# An antibody Fv against a pentatricopeptide repeat protein

The target was a pentatricopeptide repeat-containing protein from Pentapetalae, possibly a single domain of it.

Target sequence: MISEHGIVPTLQHYGCMVDLMGRAGLLGEALELIKRMPVELNDVVWRSLLSACKVHHDLEIGVIAAKNLFQLSSQNLSDYVVLSNMYVRAQRSDDVARTRIAMARKGFNQTPGFS

Starting Fv: VH: QVQLQQSGADLVRPGASVKLSCTASGFTSTSLAIHWVKQRPEQGLEWIGRIYLRSGSTKYAPKFQDKATLTADTSSNTAYLQLSSLTSEDTAVYYCGRFYILSSWGQGTTLTVSS VL: DIVMTQSQKLMSTSVGDRVSITCKASQIVKFNVAWYQQKPGQSPKPLIYLGDTRNTGVPDRFTGSGSGTDFTLTINNVQSDDLADYFCLQDEQPPYTFGAGTKLELK

Computed backbone of the complex, before any changes:
């Protein structure tokens, strides 16, 4: 909920609104709310929107959410898997391949035994 | 997937108003925004605004704030662009469209303002 | 308003060539640029969105690149069917704004 009396909504308020709108399938509206935020969005809110796009089969907004998420330092391998699976479902084989190359180049090189 | 059918060409006199329509079919998303664009040869393409068919939420370019009114009829999946106080500068082709992946544009509506 | 500048108004090319059409934003738009093709009497045809992602049905000889303020549409192996007007759009923030276009013609 957005206050009209000079009280700036917190990131938690925006995150809650995005989650509610995403569950309701108001994906475009959620994206526009995100773009109006006076504060930097964290990965949790973008991941929530991406997840809602997967559920509602909205590739258009999902790709936007994923690209914004990938510009954050906190992205993880599962974010690329979600996007890849959405492209597979949409039969966009070139985009699947491009996503998998990006996953490999990010190289979540961590503990020994995962290489 | 989404197909956009626009109303036919119109010839109107200066000072009048006109209402152009754009009907969406093949609809698969729960949140569909219809954008409106004006095209004149010497002025290029200009974004007028957009409306979400479900919520009726609108946004306008400042240049069109006092010229254009966007409305929607959710029962027929139709968006409307009303242009008021018409002048010769309103003579143009008007498109409705979606911008992102699986994007489509309507066929355009030619509006001629002449005495 | 963000101004999208396409400095090349007209480009002459030959079948089989590689052509690069540029678009410069007056301020940072991240990757939020789309490219459209328009032939006389037709609606704009979407080619590229989000800077580099091809729309469905667009041949892979069309590629988009760039981010921030400088964007490029590259057409490899130009064919006669590619002769059209090309324009960019920024959709980072309203009002969304278009470039003035670049006409590609055969020479």
């Amino acid at each position: 909920m957005i206050s009209e009396h000079g009280i700036v909504p917190t990131l938690q308020h925006y995150g809650c609104m995005v989650d509610l709108m995403g569950r309701a399938g108001l994906l475009g509206e959620a994206l526009e709310l995100i773009k109006r935020m006076p504060v930097e969005l964290n990965d949790v809110v973008w991941r929530s929107l991406l997840s809602a796009c997967k559920v509602h089969h909205d590739l258009e907004i999902g790709v936007i959410a994923a690209k914004n998420l990938f510009q954050l330092s906190s992205q993880n391998l599962s974010d690329y898997v979600v996007l890849s699976n959405m492209y597979v479902r949409a039969q966009r084989s070139d985009d699947v391949a491009r996503t998998r190359i990006a996953m490999a180049r990010k190289g979540f090189n961590q503990t020994p035994g995962f290489s | 997937q989404v197909q956009l059918q626009q109303s036919g060409a119109d010839l109107v006199r200066p000072g009048a108003s006109v209402k152009l329509s754009c009907t969406a079919s093949g609809f698969t998303s729960t949140s569909l925004a219809i954008h409106w664009v004006k095209q004149r040869p010497e002025q290029g393409l200009e974004w007028i605004g957009r409306i979400y068919l479900r919520s009726g939420s609108t946004k306008y370019a400042p240049k069109f704030q006092d010229k254009a009114t966007l409305t929607a009829d959710t029962s027929s999946n139709t968006a409307y662009l009303q242009l008021s106080s018409l002048t010769s500068e309103d003579t143009a082709v008007y498109y409705c469209g979606r911008f992102y992946i699986l994007s489509s544009w309507g066929q355009g509506t030619t509006l001629t303002v002449s005495s | 308003d963000i101004v999208m500048t396409q400095s090349q108004k007209l480009m002459s090319t030959s079948v089989g060539d590689r052509v690069s059409i540029t678009c410069k934003a007056s301020q940072i738009v991240k990757f939020n640029v789309a490219w459209y093709q328009q032939k006389p009497g037709q609606s704009p045809k979407p080619l590229i969105y989000l800077g580099d992602t091809r729309n469905t049905g667009v041949p892979d000889r069309f590629t988009g690149s760039g981010s921030g303020t400088d964007f490029t549409l590259t057409i490899n192996n130009v064919q006669s069917d590619d002769l059209a007007d090309y324009f960019c759009l920024q959709d980072e923030q309203p009002p969304y704004t278009f470039g003035a276009g670049t006409k590609l013609e055969l020479k």

The site was mostly helical. On the target, Gly28, Glu29 and Glu32 faced CDR-H1 and CDR-H2, Glu60 and Ile64 faced CDR-H3, and Lys35, Lys67, Asn68 and Gln71 met the VL loops. Below, binder residues are marked VH or VL, and all others belong to the target. Numbering is sequential along each chain rather than following an antibody scheme.

All structures were models, and every effect on binding was predicted from them rather than measured. Each variant was made from the best design so far and compared with it.

## CDR-H3 and CDR-L3

In CDR-H3, VH R98K replaced an arginine that formed a salt bridge with Glu60. The variant ranked about the same and was not kept. Lysine made the same bridge, suggesting that either positive side chain could serve.

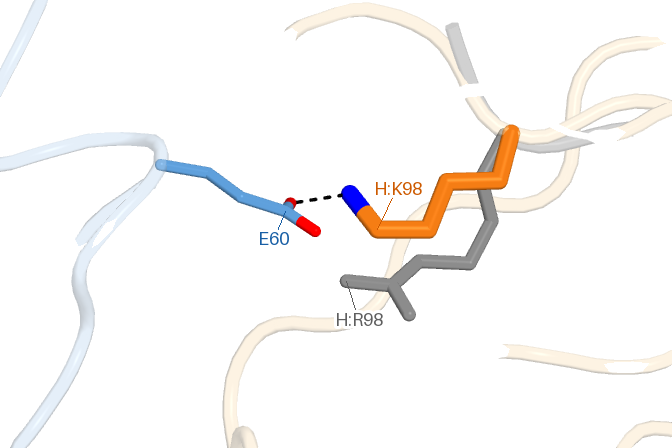
VH R98K is shown with target Glu60, with the old side chain in gray, the new one in orange and the target in blue. Each close-up shows one of several predicted models, with close polar atoms joined by dashes; only those that persist from model to model count as bonds in the text.

VH Y100E put an acid in place of a ring that lay against Glu60 and Ile64. Predicted binding was essentially unchanged, so the tyrosine stayed. The glutamate sat near the like charge of Glu32, and VH Ile101 lost its packing against Leu59 and Arg92. Tolerance of all this suggested that the tyrosine contributed little in the starting pose.

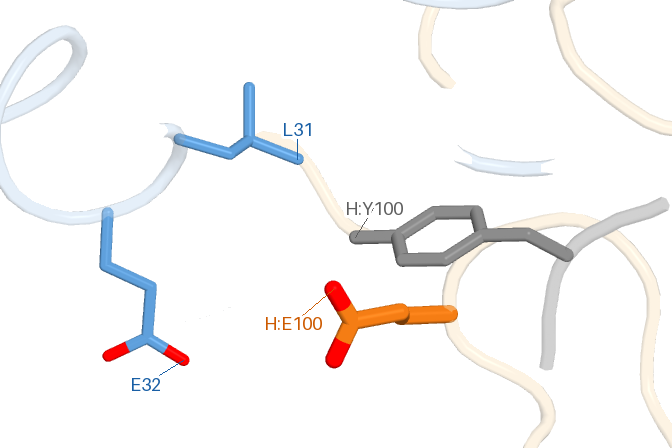
VH Y100E is shown with target Leu31 and Glu32, the old binder overlaid on the new pose.

VH F99G removed a phenylalanine that had no consistent contact with the target. This variant was predicted to bind more tightly and became the best design so far. Glycine only grazed Glu60, but its neighbours rearranged. VH Tyr100 gained packing against Leu31 and exchanged its packing on Glu60 for a backbone hydrogen bond, while VH Ser103 also hydrogen-bonded to Glu60. VH Ile101 lost contact with Leu59 and Arg92. Less bulk and a more flexible backbone probably let the loop settle differently.

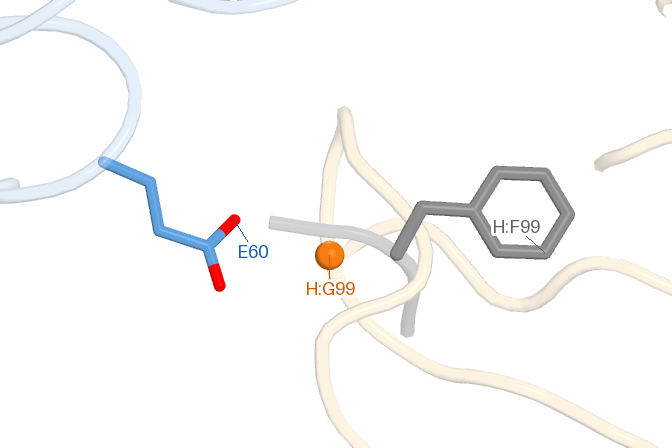
VH F99G is shown with target Glu60, the old binder overlaid on the new pose.

In CDR-L3, VL E92D shortened a glutamate that by then formed a salt bridge with Lys35. The ranking held steady, and glutamate was retained. Aspartate hardly reached the lysine, so this bridge appeared dispensable.

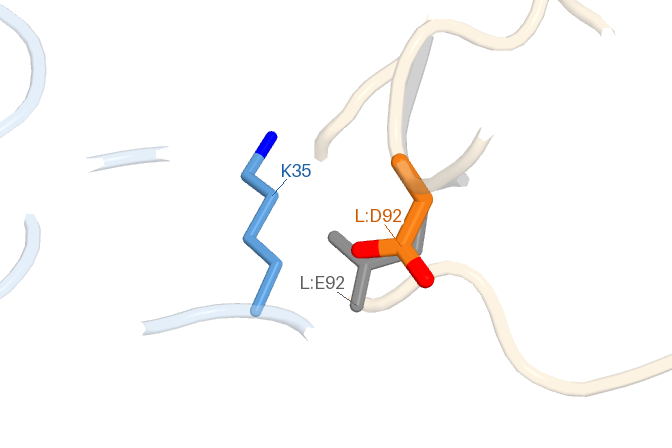
VL E92D is shown with target Lys35.

Back in CDR-H3, VH I101L moved the branch point of a side chain resting against Glu60. It was predicted to bind about as well and was set aside. Leucine packed against both Glu60 and Ile64 and made a backbone hydrogen bond to Glu60, but the extra contacts brought no evident advantage.

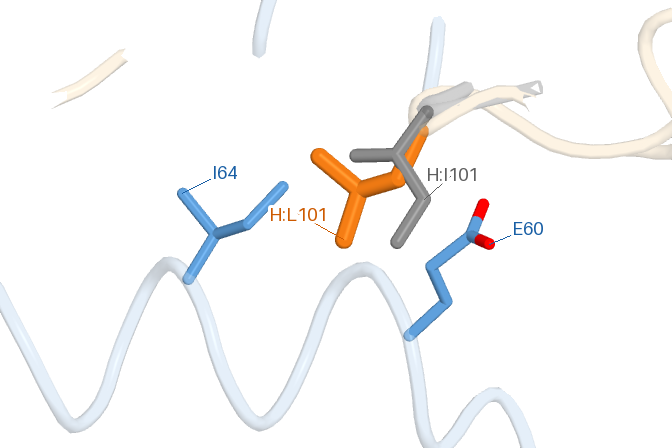
VH I101L is shown with target Glu60 and Ile64.

## CDR-H2 and CDR-L1

VH Y52S removed a CDR-H2 ring that covered Gly28, Glu29 and Glu32, from a tyrosine that also hydrogen-bonded to Glu32 and the Gly28 backbone. The substitution was predicted to weaken binding and was dropped. Serine offered only a hydrogen bond to Glu29. The bond from VH Ser31 to Glu29 and the VL Glu92 salt bridge also disappeared. A glycine leaves a flat patch on a helix that suits an aromatic ring, and serine was probably too small to cover it.

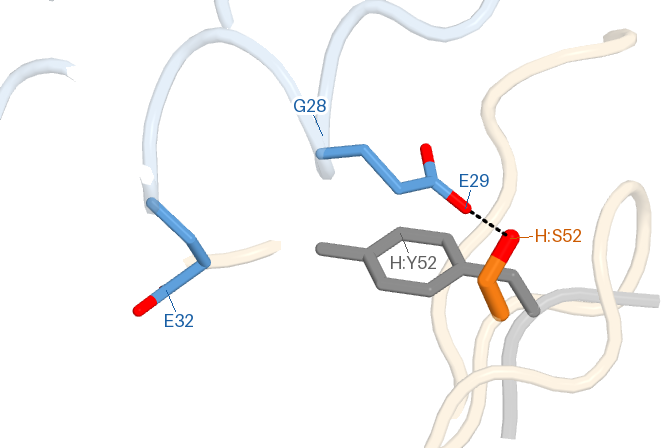
VH Y52S is shown with target Gly28, Glu29 and Glu32.

In CDR-L1, VL K30P replaced a lysine with no lasting target contact. The variant ranked worse and was discarded. Proline made no steady contact either, so contacts did not explain the result. Its rigid backbone may have strained the loop carrying VL Phe31, which lay against Lys67, Asn68 and Gln71.

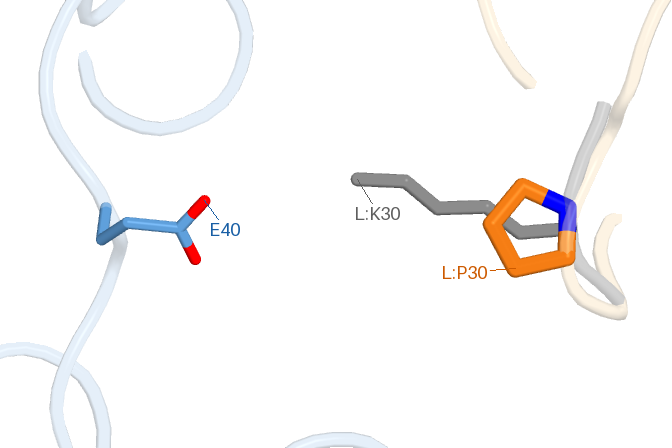
VL K30P is shown with target Glu40.

VL K30S exchanged the same lysine for a small polar residue. Predicted binding stayed level, and lysine remained. Serine also stayed clear of the target, and the VL Glu92 bridge was lost without apparent cost. This pointed to proline's backbone constraint, more than loss of charge, as the earlier problem.

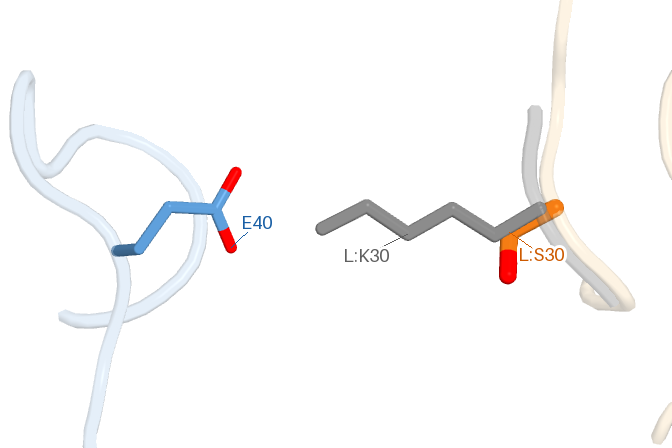
VL K30S is shown with target Glu40.

VH Y52F took only the hydroxyl from the tyrosine that packed and hydrogen-bonded around Gly28 and Glu32. It ranked on a par with the best design so far and was not adopted. Phenylalanine lost both hydrogen bonds but still covered Gly28, Glu29 and Glu32. Read alongside the serine variant, this suggested that the ring did the useful work.

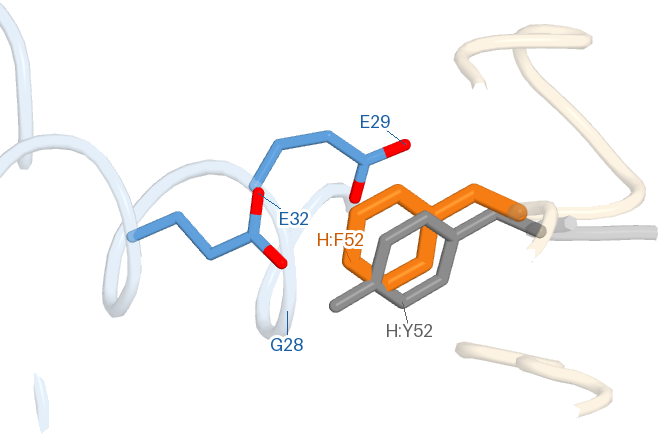
VH Y52F is shown with target Gly28, Glu29 and Glu32.

## CDR-H3, CDR-H2 and CDR-L2

VH Y100A cut back a tyrosine that, in the rearranged loop, packed against Leu31, Glu32, Lys35, Ile61 and Ile64. It also hydrogen-bonded to Lys35 and, through its backbone, to Glu60. Predicted binding showed no clear change, and the substitution was left out. Alanine kept only the backbone bond, and the VL Glu92 bridge vanished. Despite its many contacts, the tyrosine side chain seemed to give little net benefit.

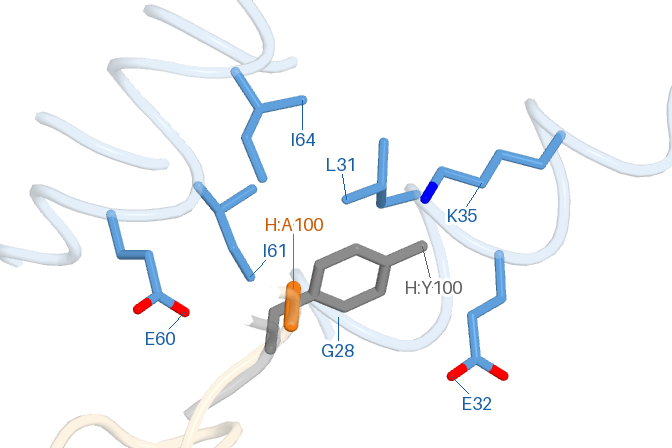
VH Y100A is shown with target residues including Leu31, Lys35, Glu60 and Ile64.

At the edge of CDR-H2, VH R54Q neutralized an arginine that just brushed Ala24. The variant ranked much the same and was passed over. Glutamine lightly touched Ala24 and Leu26, and the VL Glu92 bridge was again absent. The position was probably too peripheral for its charge to matter.

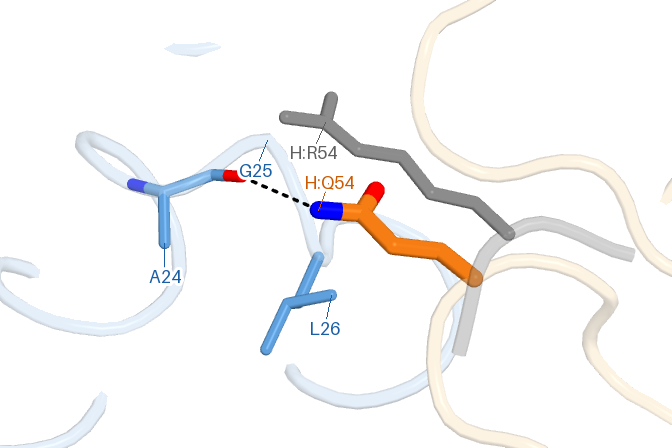
VH R54Q is shown with target Ala24, Gly25 and Leu26.

In CDR-L2, VL R54Q replaced an arginine lying near another positive charge, target Arg98. This made no appreciable difference to predicted binding, so arginine stayed. Glutamine only skimmed Arg98. Any repulsion it relieved was presumably weak, as is common where water screens surface charges.

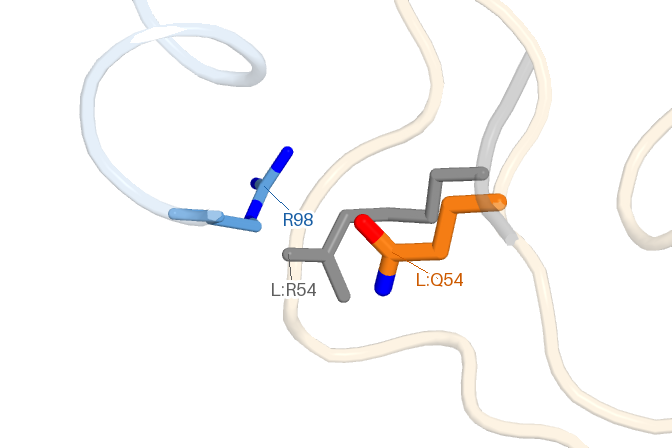
VL R54Q is shown with target Arg98.

VL D52G removed an aspartate paired with Lys67. The ranking was again similar, and the variant was not carried forward. Glycine scarcely contacted Lys67, and the salt bridges from VH Arg98 to Glu60 and from VL Glu92 to Lys35 were lost too. These ion pairs apparently added little, perhaps because forming them costs each charge some of its hydration.

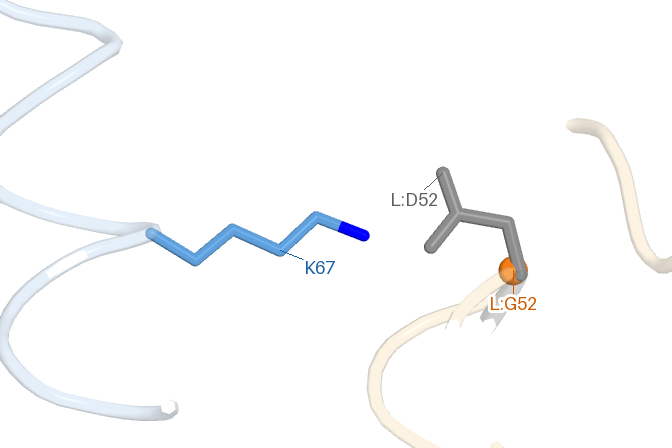
VL D52G is shown with target Lys67.

VH Y100W enlarged the CDR-H3 ring that lay among Leu31, Glu32, Lys35, Ile61 and Ile64. The substitution was predicted to stabilize the complex and joined VH F99G in the best design so far. Tryptophan packed against Leu31, Glu32, Lys35, Glu60 and Ile64 and kept the backbone bond to Glu60. It gave up the Ile61 contact and the Lys35 hydrogen bond, while VH Ser31 and VH Ser55 lost contacts with the stretch from Leu27 to Glu29. Since glutamate and alanine had each matched tyrosine, the broader indole may have filled the space between the helices well enough to give a benefit that tyrosine could not.

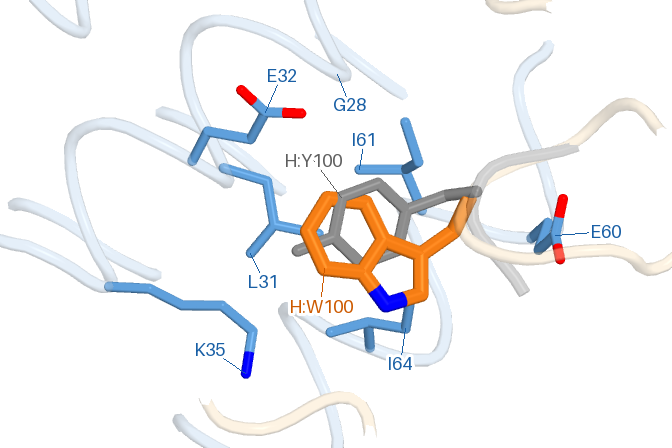
VH Y100W is shown with target residues including Leu31, Glu32, Lys35, Glu60 and Ile64.

## The VL framework, CDR-L3 and CDR-H1

VL Y49F removed the hydroxyl from a framework tyrosine lying against Val63. The variant was predicted to bind equally well and was not kept. Phenylalanine preserved the packing, as might be expected for a ring meeting a nonpolar side chain.

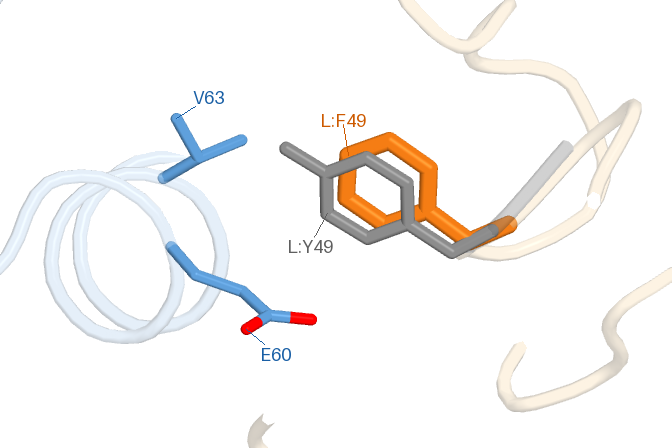
VL Y49F is shown with target Glu60 and Val63.

In CDR-L3, VL D91L put a hydrophobic residue in place of an aspartate in marginal contact with Lys35. It was predicted to bind more weakly and was rejected. Leucine's contact with Lys35 was just as faint, but packing against Glu60 passed from VH Trp100 to VH Ile101. The effect may therefore have been indirect, through a shift in CDR-H3.

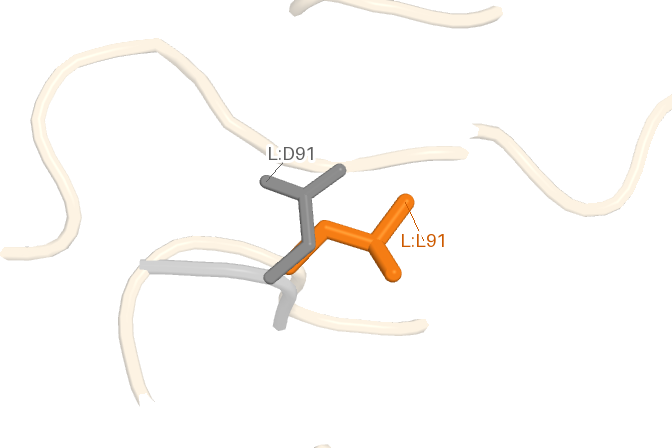
The VL D91L site is shown, with no target residue close enough to draw.

In CDR-H1, VH A33S added a hydroxyl to an alanine with no regular target contact. This variant ranked worse, so alanine was retained. Serine made no steady contact itself. VH Ser29 gained a hydrogen bond to Asp58, and VH Ser31 gained contacts with Leu27 and Gly28, but VH Trp100 lost both its packing and its backbone bond to Glu60. The gains in CDR-H1 seemingly did not offset the disturbance to CDR-H3.

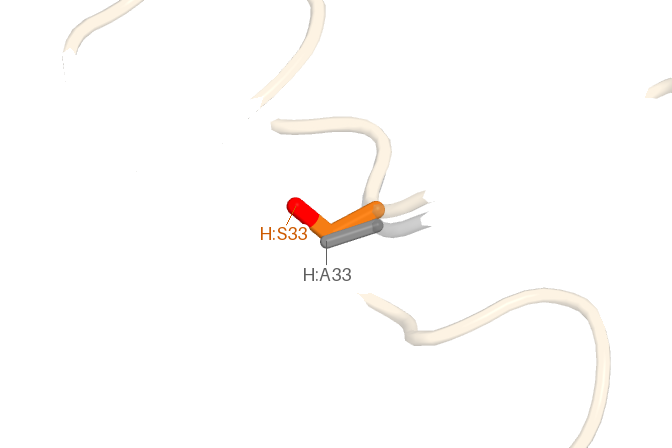
The VH A33S site is shown, with no target residue close enough to draw.

## What the target wants from a binder

The best design overall carried VH F99G/Y100W. It ranked better than the starting Fv, and its interface was predicted with moderate confidence.

Final Fv: VH: QVQLQQSGADLVRPGASVKLSCTASGFTSTSLAIHWVKQRPEQGLEWIGRIYLRSGSTKYAPKFQDKATLTADTSSNTAYLQLSSLTSEDTAVYYCGRGWILSSWGQGTTLTVSS VL: DIVMTQSQKLMSTSVGDRVSITCKASQIVKFNVAWYQQKPGQSPKPLIYLGDTRNTGVPDRFTGSGSGTDFTLTINNVQSDDLADYFCLQDEQPPYTFGAGTKLELK

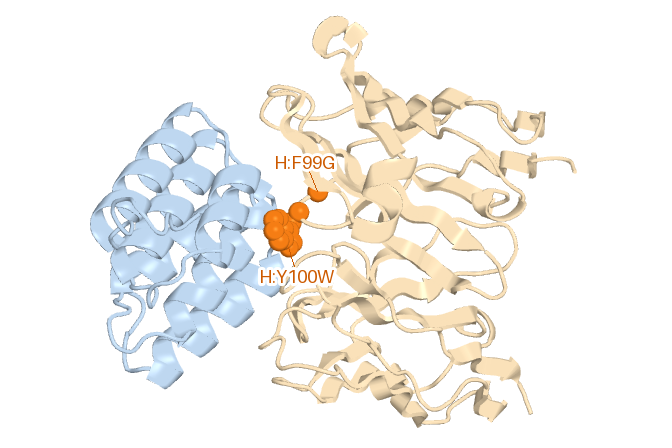
The whole final complex is shown with the target in pale blue, the binder in pale orange and the substituted side chains as orange spheres.

The predictions favored an interface carried by two VH rings. VH position 52 needed an aromatic side chain over Gly28, Glu29 and Glu32, with the hydroxyl optional. VH position 100 did best with tryptophan reaching Leu31, Glu60 and Ile64, tested only with the favored glycine at VH position 99. VL Phe31, Tyr49 and Leu50 added packing along the helix from Val63 to Gln71, though only VL Tyr49 was varied, and phenylalanine served equally there.

The models were largely indifferent to the salt bridges and edge charges tested. They disfavored trading the VH Tyr52 ring for serine, and also proline at VL position 30, leucine at VL position 91 and serine at VH position 33. Those three positions made little or no target contact, so they probably mattered by shaping the loops that did.